Designing a minibinder against a Spirochaetota sugar-phosphate isomerase domain protein

The target was a glucosamine/galactosamine-6-phosphate isomerase domain-containing protein from Spirochaetota, and the sequence used may be just one domain of it. Its site centered on the N-terminal strand and neighboring helices and loops from near the C-terminus. The binder had 88 residues. All structures and outcomes here were computed, so prediction rather than experiment decided each result.

Target sequence: MLYIRAMKKLKIENPGDFIPLVASHIQLVAQVHAGPIRVGLPGGRGAVSVVQGLLACDPSVLERVELYLVDERLTGPTNRDTLLDVGLHEAIERGVFSESQLHIPHMAESFFPEGCELDLLYLGVGEDGHVASLFPGSYPELDAKDTGDTAYVTDSPKPPPERVTVTYRGFRRYAKKAQTYLLFFGEGKRLALERFLEAKENPSSLPCMFFPREWFPVDIVTDL

Starting binder: MELFINVYEDDKELMEKAKKLAKKLEKAGIKVSVSPGRMTKEEFEKYLKIIEEALKEKTEEEIEKKLIELLEKNGYVVQIYTEEELKQ

In silico complex, binder last:
Amino acid sequence: MLYIRAMKKLKIENPGDFIPLVASHIQLVAQVHAGPIRVGLPGGRGAVSVVQGLLACDPSVLERVELYLVDERLTGPTNRDTLLDVGLHEAIERGVFSESQLHIPHMAESFFPEGCELDLLYLGVGEDGHVASLFPGSYPELDAKDTGDTAYVTDSPKPPPERVTVTYRGFRRYAKKAQTYLLFFGEGKRLALERFLEAKENPSSLPCMFFPREWFPVDIVTDL
Amino acid sequence: MELFINVYEDDKELMEKAKKLAKKLEKAGIKVSVSPGRMTKEEFEKYLKIIEEALKEKTEEEIEKKLIELLEKNGYVVQIYTEEELKQ
């Protein structure tokens, strides 16, 4: 038996062109329900487009947004500080965004509130196909039923080595219905994008394959 | 093929159309999964036109080939998995 998966692929000229699209995604969610708008987002280049798209929304929409970082560094430059630097610091000073709207993954108890469902999920894809801090070799262990929603990673092949990440299990529990955007930005991502499009690998060798194979609603965004 | 039905509006009618479409494809030997998602009514109608055009073919293999062709022509990326691949 064959299973067929169709996804949209959005080609943009540069990452800045994604900003108004992110704003439109968030404002569309605001039109379909009145409660919190829950957005998972990455660090790195994808963070800039997501934060700046968020800040382009109407203030009445922006106050409903709950941001969930999908991974964080324990040492060195943090993803939290990147988000602050690209716009959230100024937004907090002006009172249009609150620090309590930004959720940083941690190992204590549950990171996601009970019954949480993410509406949108933005994931930067690494040169090796990783998302968050889910590197090759982390599947299926970080999808096991006894795995927490977050995990401590100590052997990241990229510095800094110590991270807290949302696990495959965590994404399955809280982001299964989230419209998911896989972001392949920059020439260094060309090989990962080609491997993804070929679809011959499982998540153990190419972690970003977890999402289409597990039937998340996935679209591709790329400048390649 | 998996259809992601994005119910932004409380549109039970859209969900029923998706289920009927899944039955037609299943009779042609193609399994379809209908899931909630972020697909608008306009996006679903685009999918519907593509799938109904592919269903004009006579054999399962012809329908499958036409469906993939039309999806790619309309800007979709298509990935295909076997059951064995999904169990790895």
């Amino acid at each position: 038996m064959l299973y067929i998966r169709a996804m949209k692929k959005l080609k943009i000229e540069n990452p800045g062109d994604f900003i108004p699209l992110v704003a439109s995604h968030i404002q569309l969610v605001a039109q379909v329900h009145a409660g919190p708008i829950r957005v998972g987002l990455p660090g790195g280049r994808g963070a800039v487009s997501v934060v700046q798209g968020l800040l382009a929304c109407d203030p009445s929409v922006l106050e409903r947004v709950e941001l969930y970082l999908v991974d964080e560094r324990l040492t060195g430059p943090t993803n939290r500080d990147t988000l602050l630097d690209v716009g959230l610091h100024e937004a907090i000073e002006r009172g249009v965004f609150s620090e309590s709207q930004l959720h940083i993954p941690h190992m204590a108890e549950s990171f996601f509130p009970e019954g949480c469902e993410l509406d949108l999920l933005y994931l930067g894809v690494g040169e090796d196909g990783h998302v968050a801090s889910l590197f090759p070799g982390s599947y299926p262990e970080l999808d096991a039923k006894d795995t927490g929603d977050t995990a401590y990673v100590t052997d990241s092949p990229k510095p800094p080595p110590e991270r807290v990440t949302v696990t495959y299990r965590g994404f399955r529990r809280y982001a299964k219905k989230a419209q998911t955007y896989l972001l392949f930005f920059g020439e260094g991502k060309r090989l990962a994008l080609e491997r993804f499009l070929e679809a011959k690998e499982n998540p153990s060798s190419l972690p970003c394959m977890f999402f289409p194979r597990e039937w998340f609603p996935v679209d591709i965004v790329t400048d390649l | 093929m998996e259809l992601f039905i994005n119910v932004y509006e409380d549109d039970k009618e859209l969900m029923e159309k998706a289920k009927k479409l899944a039955k037609k494809l299943e009779k042609a030997g193609i399994k379809v999964s209908v899931s909630p998602g972020r697909m608008t009514k306009e996006e679903f109608e685009k999918y519907l036109k593509i799938i109904e055009e592919a269903l004009k073919e006579k054999t399962e293999e012809e329908i499958e080939k036409k469906l993939i062709e039309l999806l790619e022509k309309n800007g979709y990326v298509v990935q295909i998995y076997t059951e064995e691949e999904l169990k790895q």

In the starting model, binder V77, Q79 and Y81 made backbone hydrogen bonds to target M7, R5 and Y3, laying one strand alongside another. Binder E2 made a backbone bond to target I4, while binder R38 and E43 formed salt bridges with target D119 and K8. Each round mutated the best design so far and was judged against it.

Round 1. For T to D at position 82, the computed result was weaker binding. This binder loop residue only grazed target M1 and L2, as either threonine or aspartate, and elsewhere binder Y8 lost its contact with target V32. A charge may be unwelcome beside those nonpolar side chains, but the contacts offered no clear explanation. The mutation was dropped.

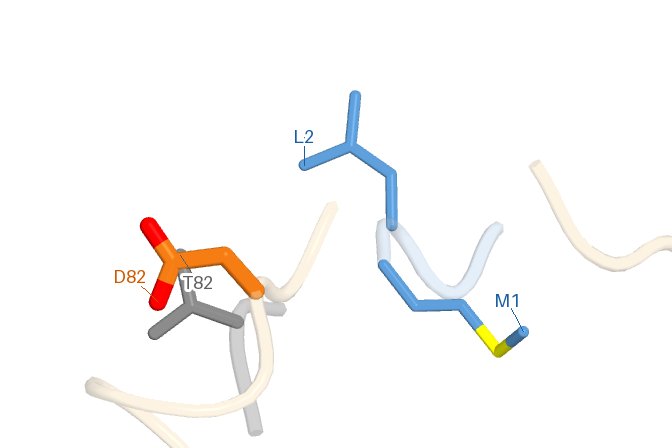
T to D at binder position 82 near target M1 and L2, with the old side chain gray, the new one orange and target residues blue. The close-ups each come from a single predicted structure, whose polar contacts are dashed; the text goes by what most predictions agree on, which may be fewer bonds.

Round 2. With F to K at position 4, L to P at 86 and Q to N at 88, predicted affinity diminished. In the binder's first loop, phenylalanine had packed on target W215, which lysine hardly reached. At the other end, P86 gave up leucine's contacts with target Y3 and R213, and N88 lost a backbone hydrogen bond to R213. Binder Y81 also left W215, and binder E85 lost its bond to R213. The whole patch loosened, though no one mutation could be blamed, and none was kept.

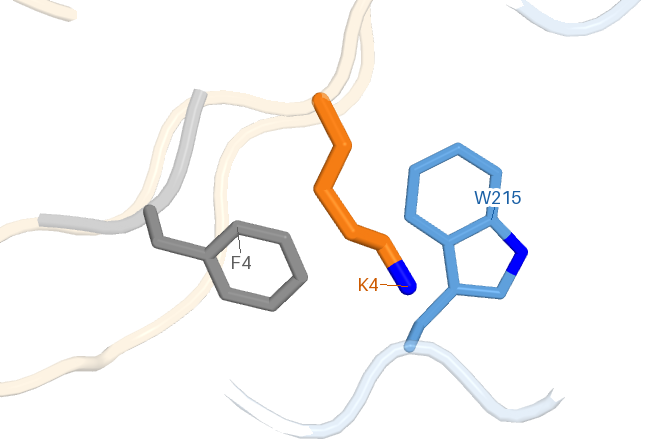
F to K at binder position 4 near target W215, with the old binder laid onto the new pose.

Round 3. Under Y to H at position 47, modelled binding was about the same. The tyrosine, in the binder's second helix, had only brushed target A6, and histidine made no lasting contact. Binder R38 lost a hydrogen bond to the backbone of target D119 at no evident cost. Tyrosine stayed.

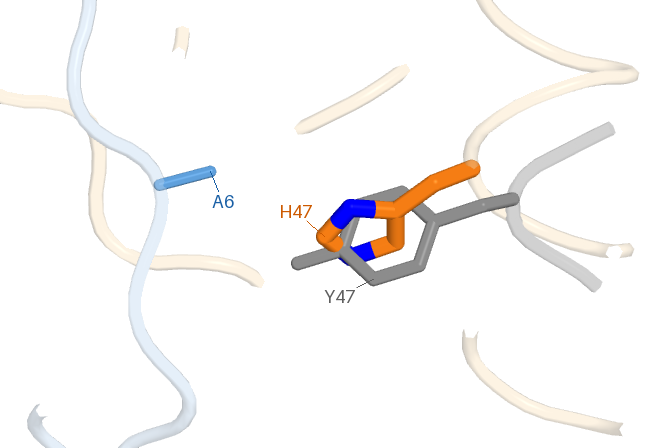
Y to H at binder position 47 near target A6.

Round 4. The binder carrying E to V at position 2 was predicted to outperform the best design so far. Glutamate in this loop had offered only a backbone hydrogen bond to target I4. Valine kept that, added a backbone bond to target L2 and packed on target M1 and Y3, although binder Y81 lost touch with target M209. Valine favors an extended backbone and has a nonpolar surface, both of which plausibly suited pairing with this stretch of the target. V2 was carried forward.

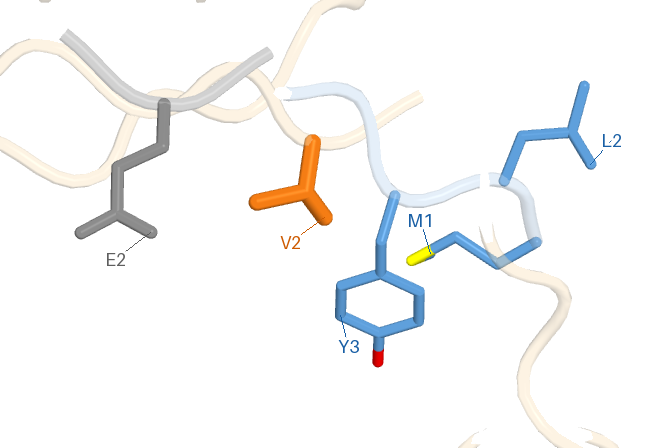
E to V at binder position 2 beside target M1, L2 and Y3, with the old binder laid onto the new pose.

Round 5. K to E at position 17 left predicted target engagement comparable to before. Neither residue, in the binder's first helix, made a persistent contact with the target, which probably explains why reversing the charge mattered so little. Lysine stayed.

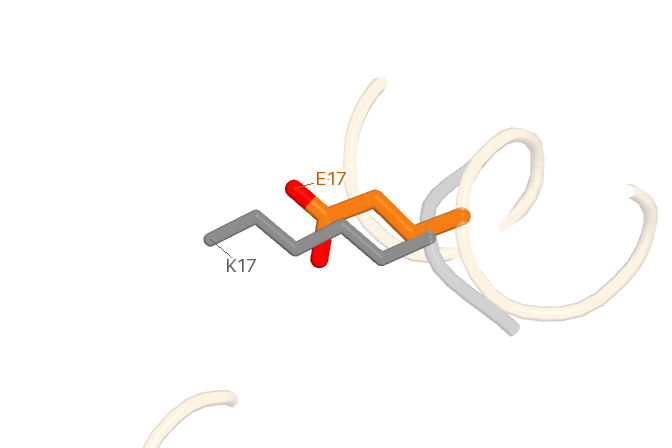
K to E at binder position 17, with no target residue close enough to be drawn.

Round 6. For Y to F at position 81, computed binding was essentially unaltered. Both residues, in the binder's second strand, made the backbone bond to target Y3 and packed on target R5, R213 and W215. Removing the hydroxyl traded packing on Y3 for packing on target A199 and M209. The aromatic ring thus appeared sufficient here, but the mutation was not adopted.

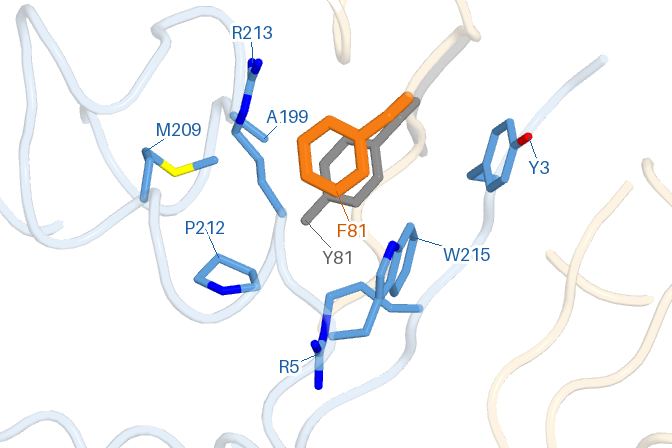
Y to F at binder position 81 among target Y3, R5, A199, M209, P212, R213 and W215.

Round 7. With E to Q at position 43, V to I at 77 and T to I at 82, predicted affinity fell sharply. Neutral Q43, in the second helix, could not keep glutamate's salt bridge to target K8. In the second strand, I77 retained valine's backbone bond to target M7 and its packing on target K9, L197 and I220, and also packed on M7. I82 remained marginal, and binder Q88 lost its backbone bond to target R213. The missing salt bridge and crowding at 77 were both possible causes, but this round could not separate them. The set was discarded.

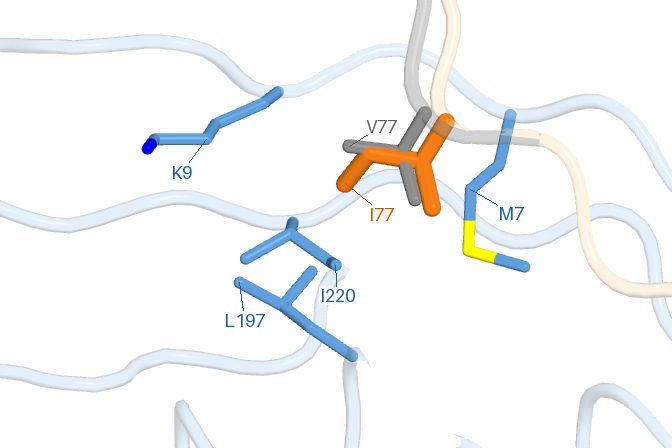
V to I at binder position 77 among target M7, K9, L197 and I220.

Round 8. Under Q to R at position 79, modelled binding was much worse. Glutamine, in the middle of the paired strand, had packed on target M7 and A199 and hydrogen-bonded to the backbone of target F196. Arginine kept these contacts and the strand pairing, and also reached target L197. However, binder Y81 lost its packing on target Y3 and R5, and binder N6 left target P217. The longer, charged side chain may have fitted poorly in this largely nonpolar spot and disturbed its neighbors. Glutamine stayed.

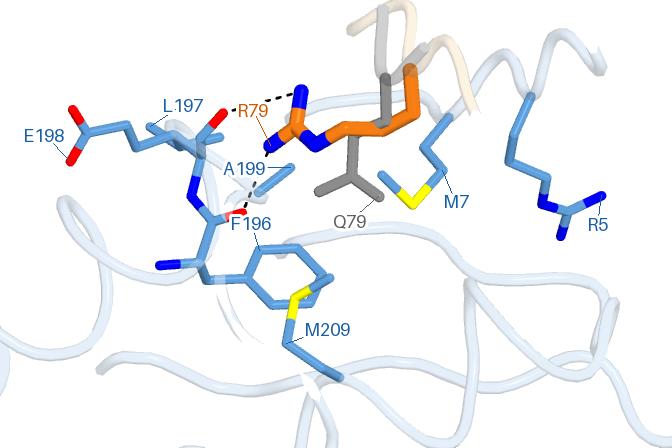
Q to R at binder position 79 among target R5, M7, F196, L197 and A199.

Round 9. The binder carrying M to S at position 1, E to K at 64 and L to S at 71 was predicted to bind less well. The small polar serines lost the packing of binder M1 on target I4 and of binder L71 on target A6. K64, in the third helix with position 71, touched target L2 where glutamate had touched I4. Binder Y8 and E9 also lost contacts. Reduced nonpolar cover of the target strand was a plausible cause, though the mutations were not separated. None was kept.

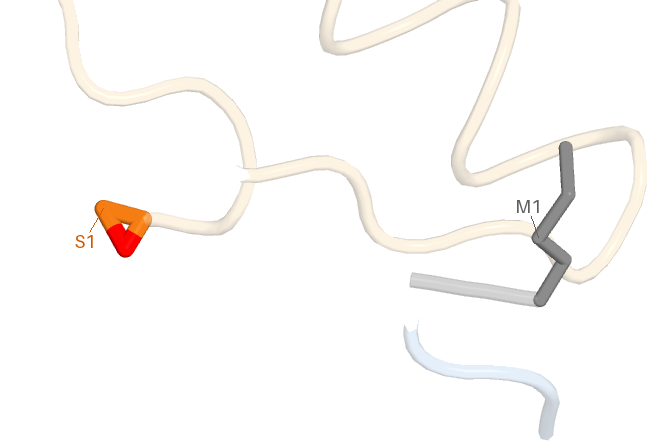
M to S at binder position 1, with the old binder laid onto the new pose and no target residue close enough to be drawn.

Round 10. Together, R to A at position 38, V to L at 77 and E to Y at 83 greatly reduced predicted engagement. Alanine in the binder loop lost arginine's hydrogen bond to the backbone of target D119 and its packing on target Q179. L77 packed on target M7 but no longer on I220. Y83, in the last helix, lost glutamate's backbone bond to target M1 and only skimmed target Y3. The pose shifted, and binder V2 lost its hold on target M1 and L2. With so much changed, the cause could not be assigned, and the set was dropped.

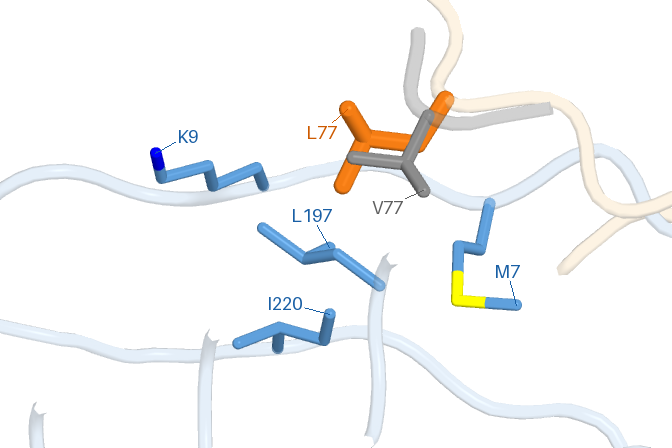
V to L at binder position 77 among target M7, K9, L197 and I220.

Round 11. For V to E at position 77, this time alone, the computed result was weaker binding. Glutamate kept the backbone bond to target M7 and still touched target L197 and I220, but it lost the packing on target K9 and formed no salt bridge with it. A carboxylate probably paid a price for shedding water beside leucine and isoleucine. Since the sets containing the larger I77 and L77 had also fared poorly, size may have mattered as well as polarity. Valine stayed.

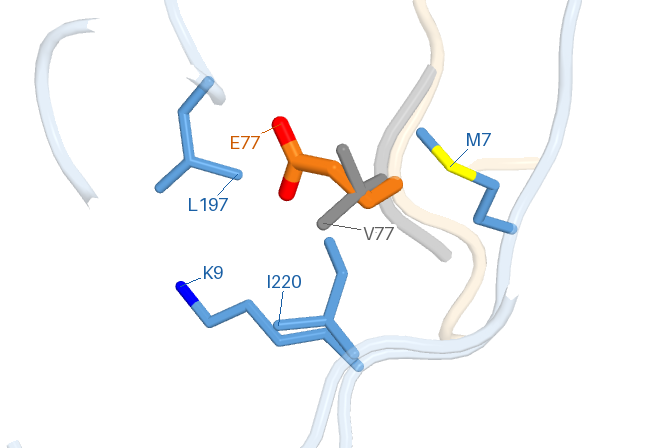
V to E at binder position 77 among target M7, K9, L197 and I220.

Round 12. With L to A at position 71, predicted affinity dropped steeply. Leucine had reached from the third helix to target A6, and alanine, like serine in round 9, lost that contact. Binder Y47 now touched A6 and binder Y81 regained target M209, while binder E9 lost a salt bridge to target K177. The result suggested that a large nonpolar side chain was needed to cover A6, and perhaps to support the binder's own core. Leucine stayed.

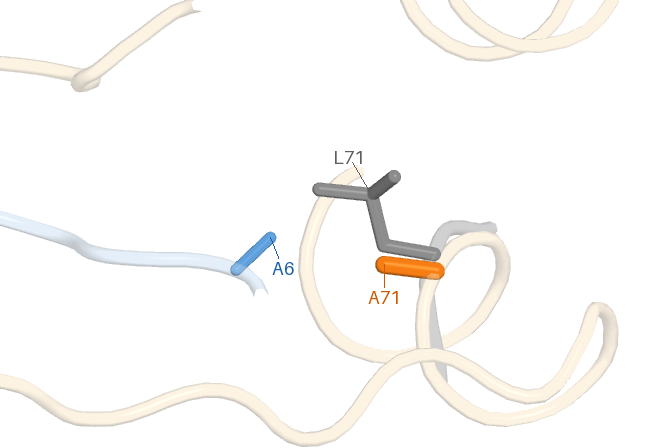
L to A at binder position 71 near target A6.

Round 13. Under L to E at position 3, modelled binding was better. Leucine in this loop had only grazed target I4, and glutamate made no stable contact, but the pose shifted. Binder M1 left target I4, and binder V2 lost its contacts with target M1 and L2. In their place, binder G29 and K31 made backbone bonds to target L2, and binder I30 packed on I4. The benefit therefore seemed indirect: a charge at position 3 may have favored an arrangement in which the binder's first strand took over from its N-terminal loop. E3 was carried forward.

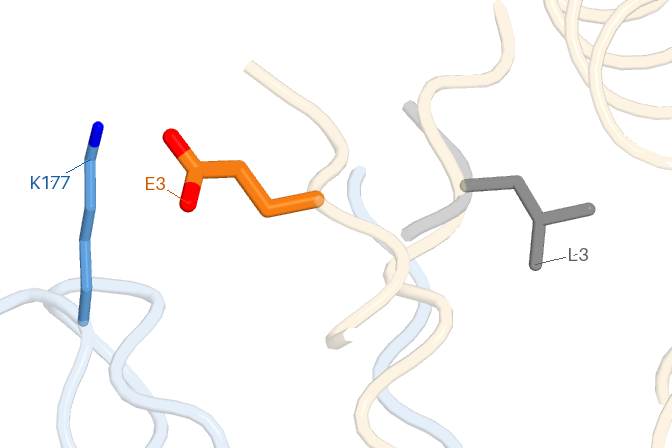
L to E at binder position 3 with target K177, the old binder laid onto the new pose.

Round 14. The binder carrying Y to E at position 47 was predicted to underperform the best design so far. Like histidine earlier, glutamate lost the faint contact with target A6, so that loss was an unlikely explanation. This time the new backbone bonds from binder G29 and K31 to target L2 also disappeared. Glutamate may have unsettled the new arrangement in a way that an aromatic residue did not, although histidine had been tested only in the starting design. Tyrosine stayed.

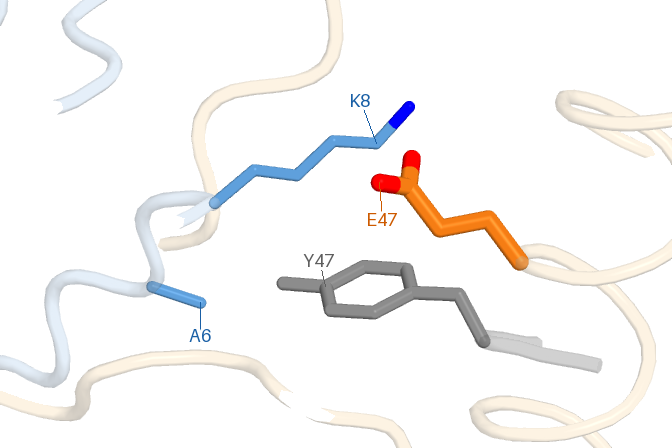
Y to E at binder position 47 near target A6 and K8.

Round 15. Combining E to Q at position 3, V to S at 77 and L to K at 86 strongly reduced predicted engagement. Q3 gained a hydrogen bond to target R5 and packing on target W215, and binder G75 gained a backbone bond to target K9. K86 kept target Y3 but exchanged R213 for W215. S77 retained its backbone bond to target M7 while losing all packing on K9, L197 and I220. That loss fitted the earlier results at 77, though it was not isolated here. The added contacts did not rescue the set, which was dropped.

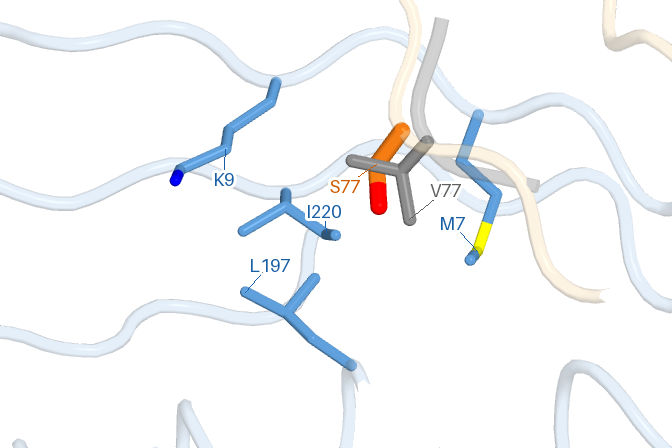
V to S at binder position 77 near target M7, K9, L197 and I220.

Round 16. For E to D at position 3, E to N at 83 and L to N at 86, the computed result was weaker binding. D3, like E3, stayed off the target. In the last helix, N83 scarcely reached target M1 and Y3, where glutamate had packed, and N86 kept Y3 but lost R213. Elsewhere, binder R38 gained target L28 and binder I68 left target I4. The helix may have suffered from asparagine's short, polar side chain and low helix propensity. None of the mutations was kept.

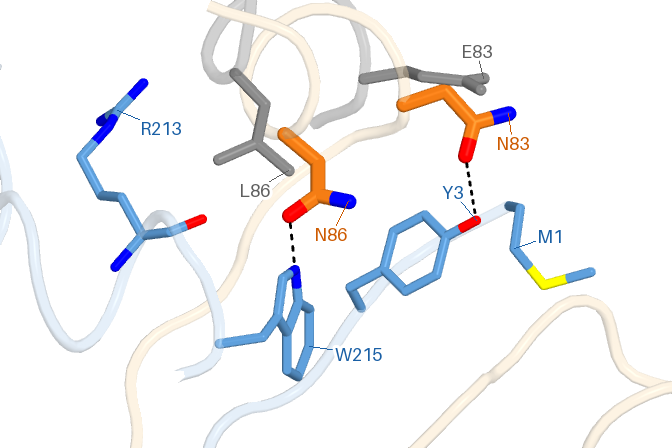
E to N at binder position 83 and L to N at 86 near target M1, Y3, R213 and W215.

Round 17. With V to I at position 32, Y to F at 81 and E to D at 85, predicted affinity improved. I32, in the first strand, packed on target I4 as valine had, while binder I68 lost that contact. F81 gave up packing on target Y3, kept R5, M209 and R213, and added A199 and P212. D85 preserved the backbone bond to R213. Closer nonpolar packing may have helped, but F81 alone had made little difference in round 6, so the gain could be credited only to the set. All three were carried forward.

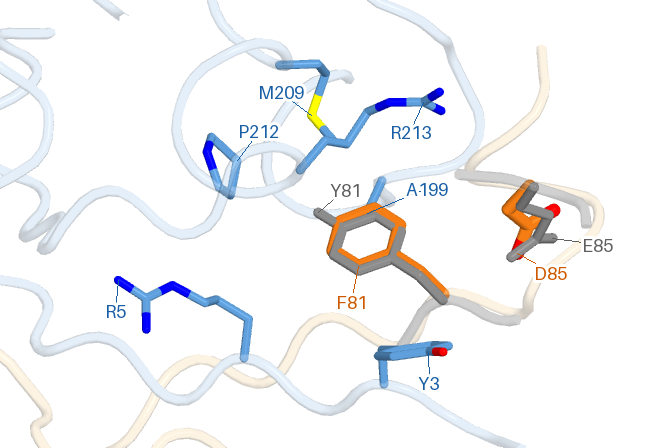
Y to F at binder position 81 and E to D at 85 near target Y3, R5, A199, M209, P212 and R213.

The design from round 17 was the best overall, combining V2, E3, I32, F81 and D85. It was predicted to bind far better than the starting binder, and its modelled interface was confident.

Final binder: MVEFINVYEDDKELMEKAKKLAKKLEKAGIKISVSPGRMTKEEFEKYLKIIEEALKEKTEEEIEKKLIELLEKNGYVVQIFTEEDLKQ

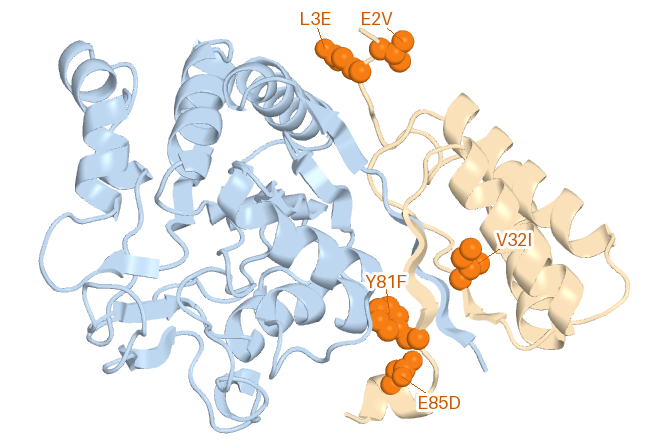
The whole final complex, with the target pale blue, the binder pale orange and the side chains that differ from the start as orange spheres.

The predictions favored a binder that paired with the target's N-terminal strand from both sides. Binder positions 77, 79 and 81 made backbone bonds to target M7, R5 and Y3, while positions 29 and 31 bonded to target L2, and 31 also to I4. The preferred side chains were a compact valine at 77 against target L197 and I220, a neutral glutamine at 79 reaching the backbone of target F196, an aromatic ring at 81 against target R5, M209 and R213, and leucine at 71 over target A6. Binder I30 and I32 covered target I4. Binder R38, E43, E83 and L86 also looked worth keeping, though they were changed only in combinations.

The predictions argued against glutamate at binder position 77, arginine at 79, a small residue at 71, and the acidic mutations tried at 47 and 82. Glutamate was preferred to leucine at position 3, apparently through its effect on the pose. Extra contacts alone were a poor guide, and the favored designs preserved both the strand pairing and the close packing around it.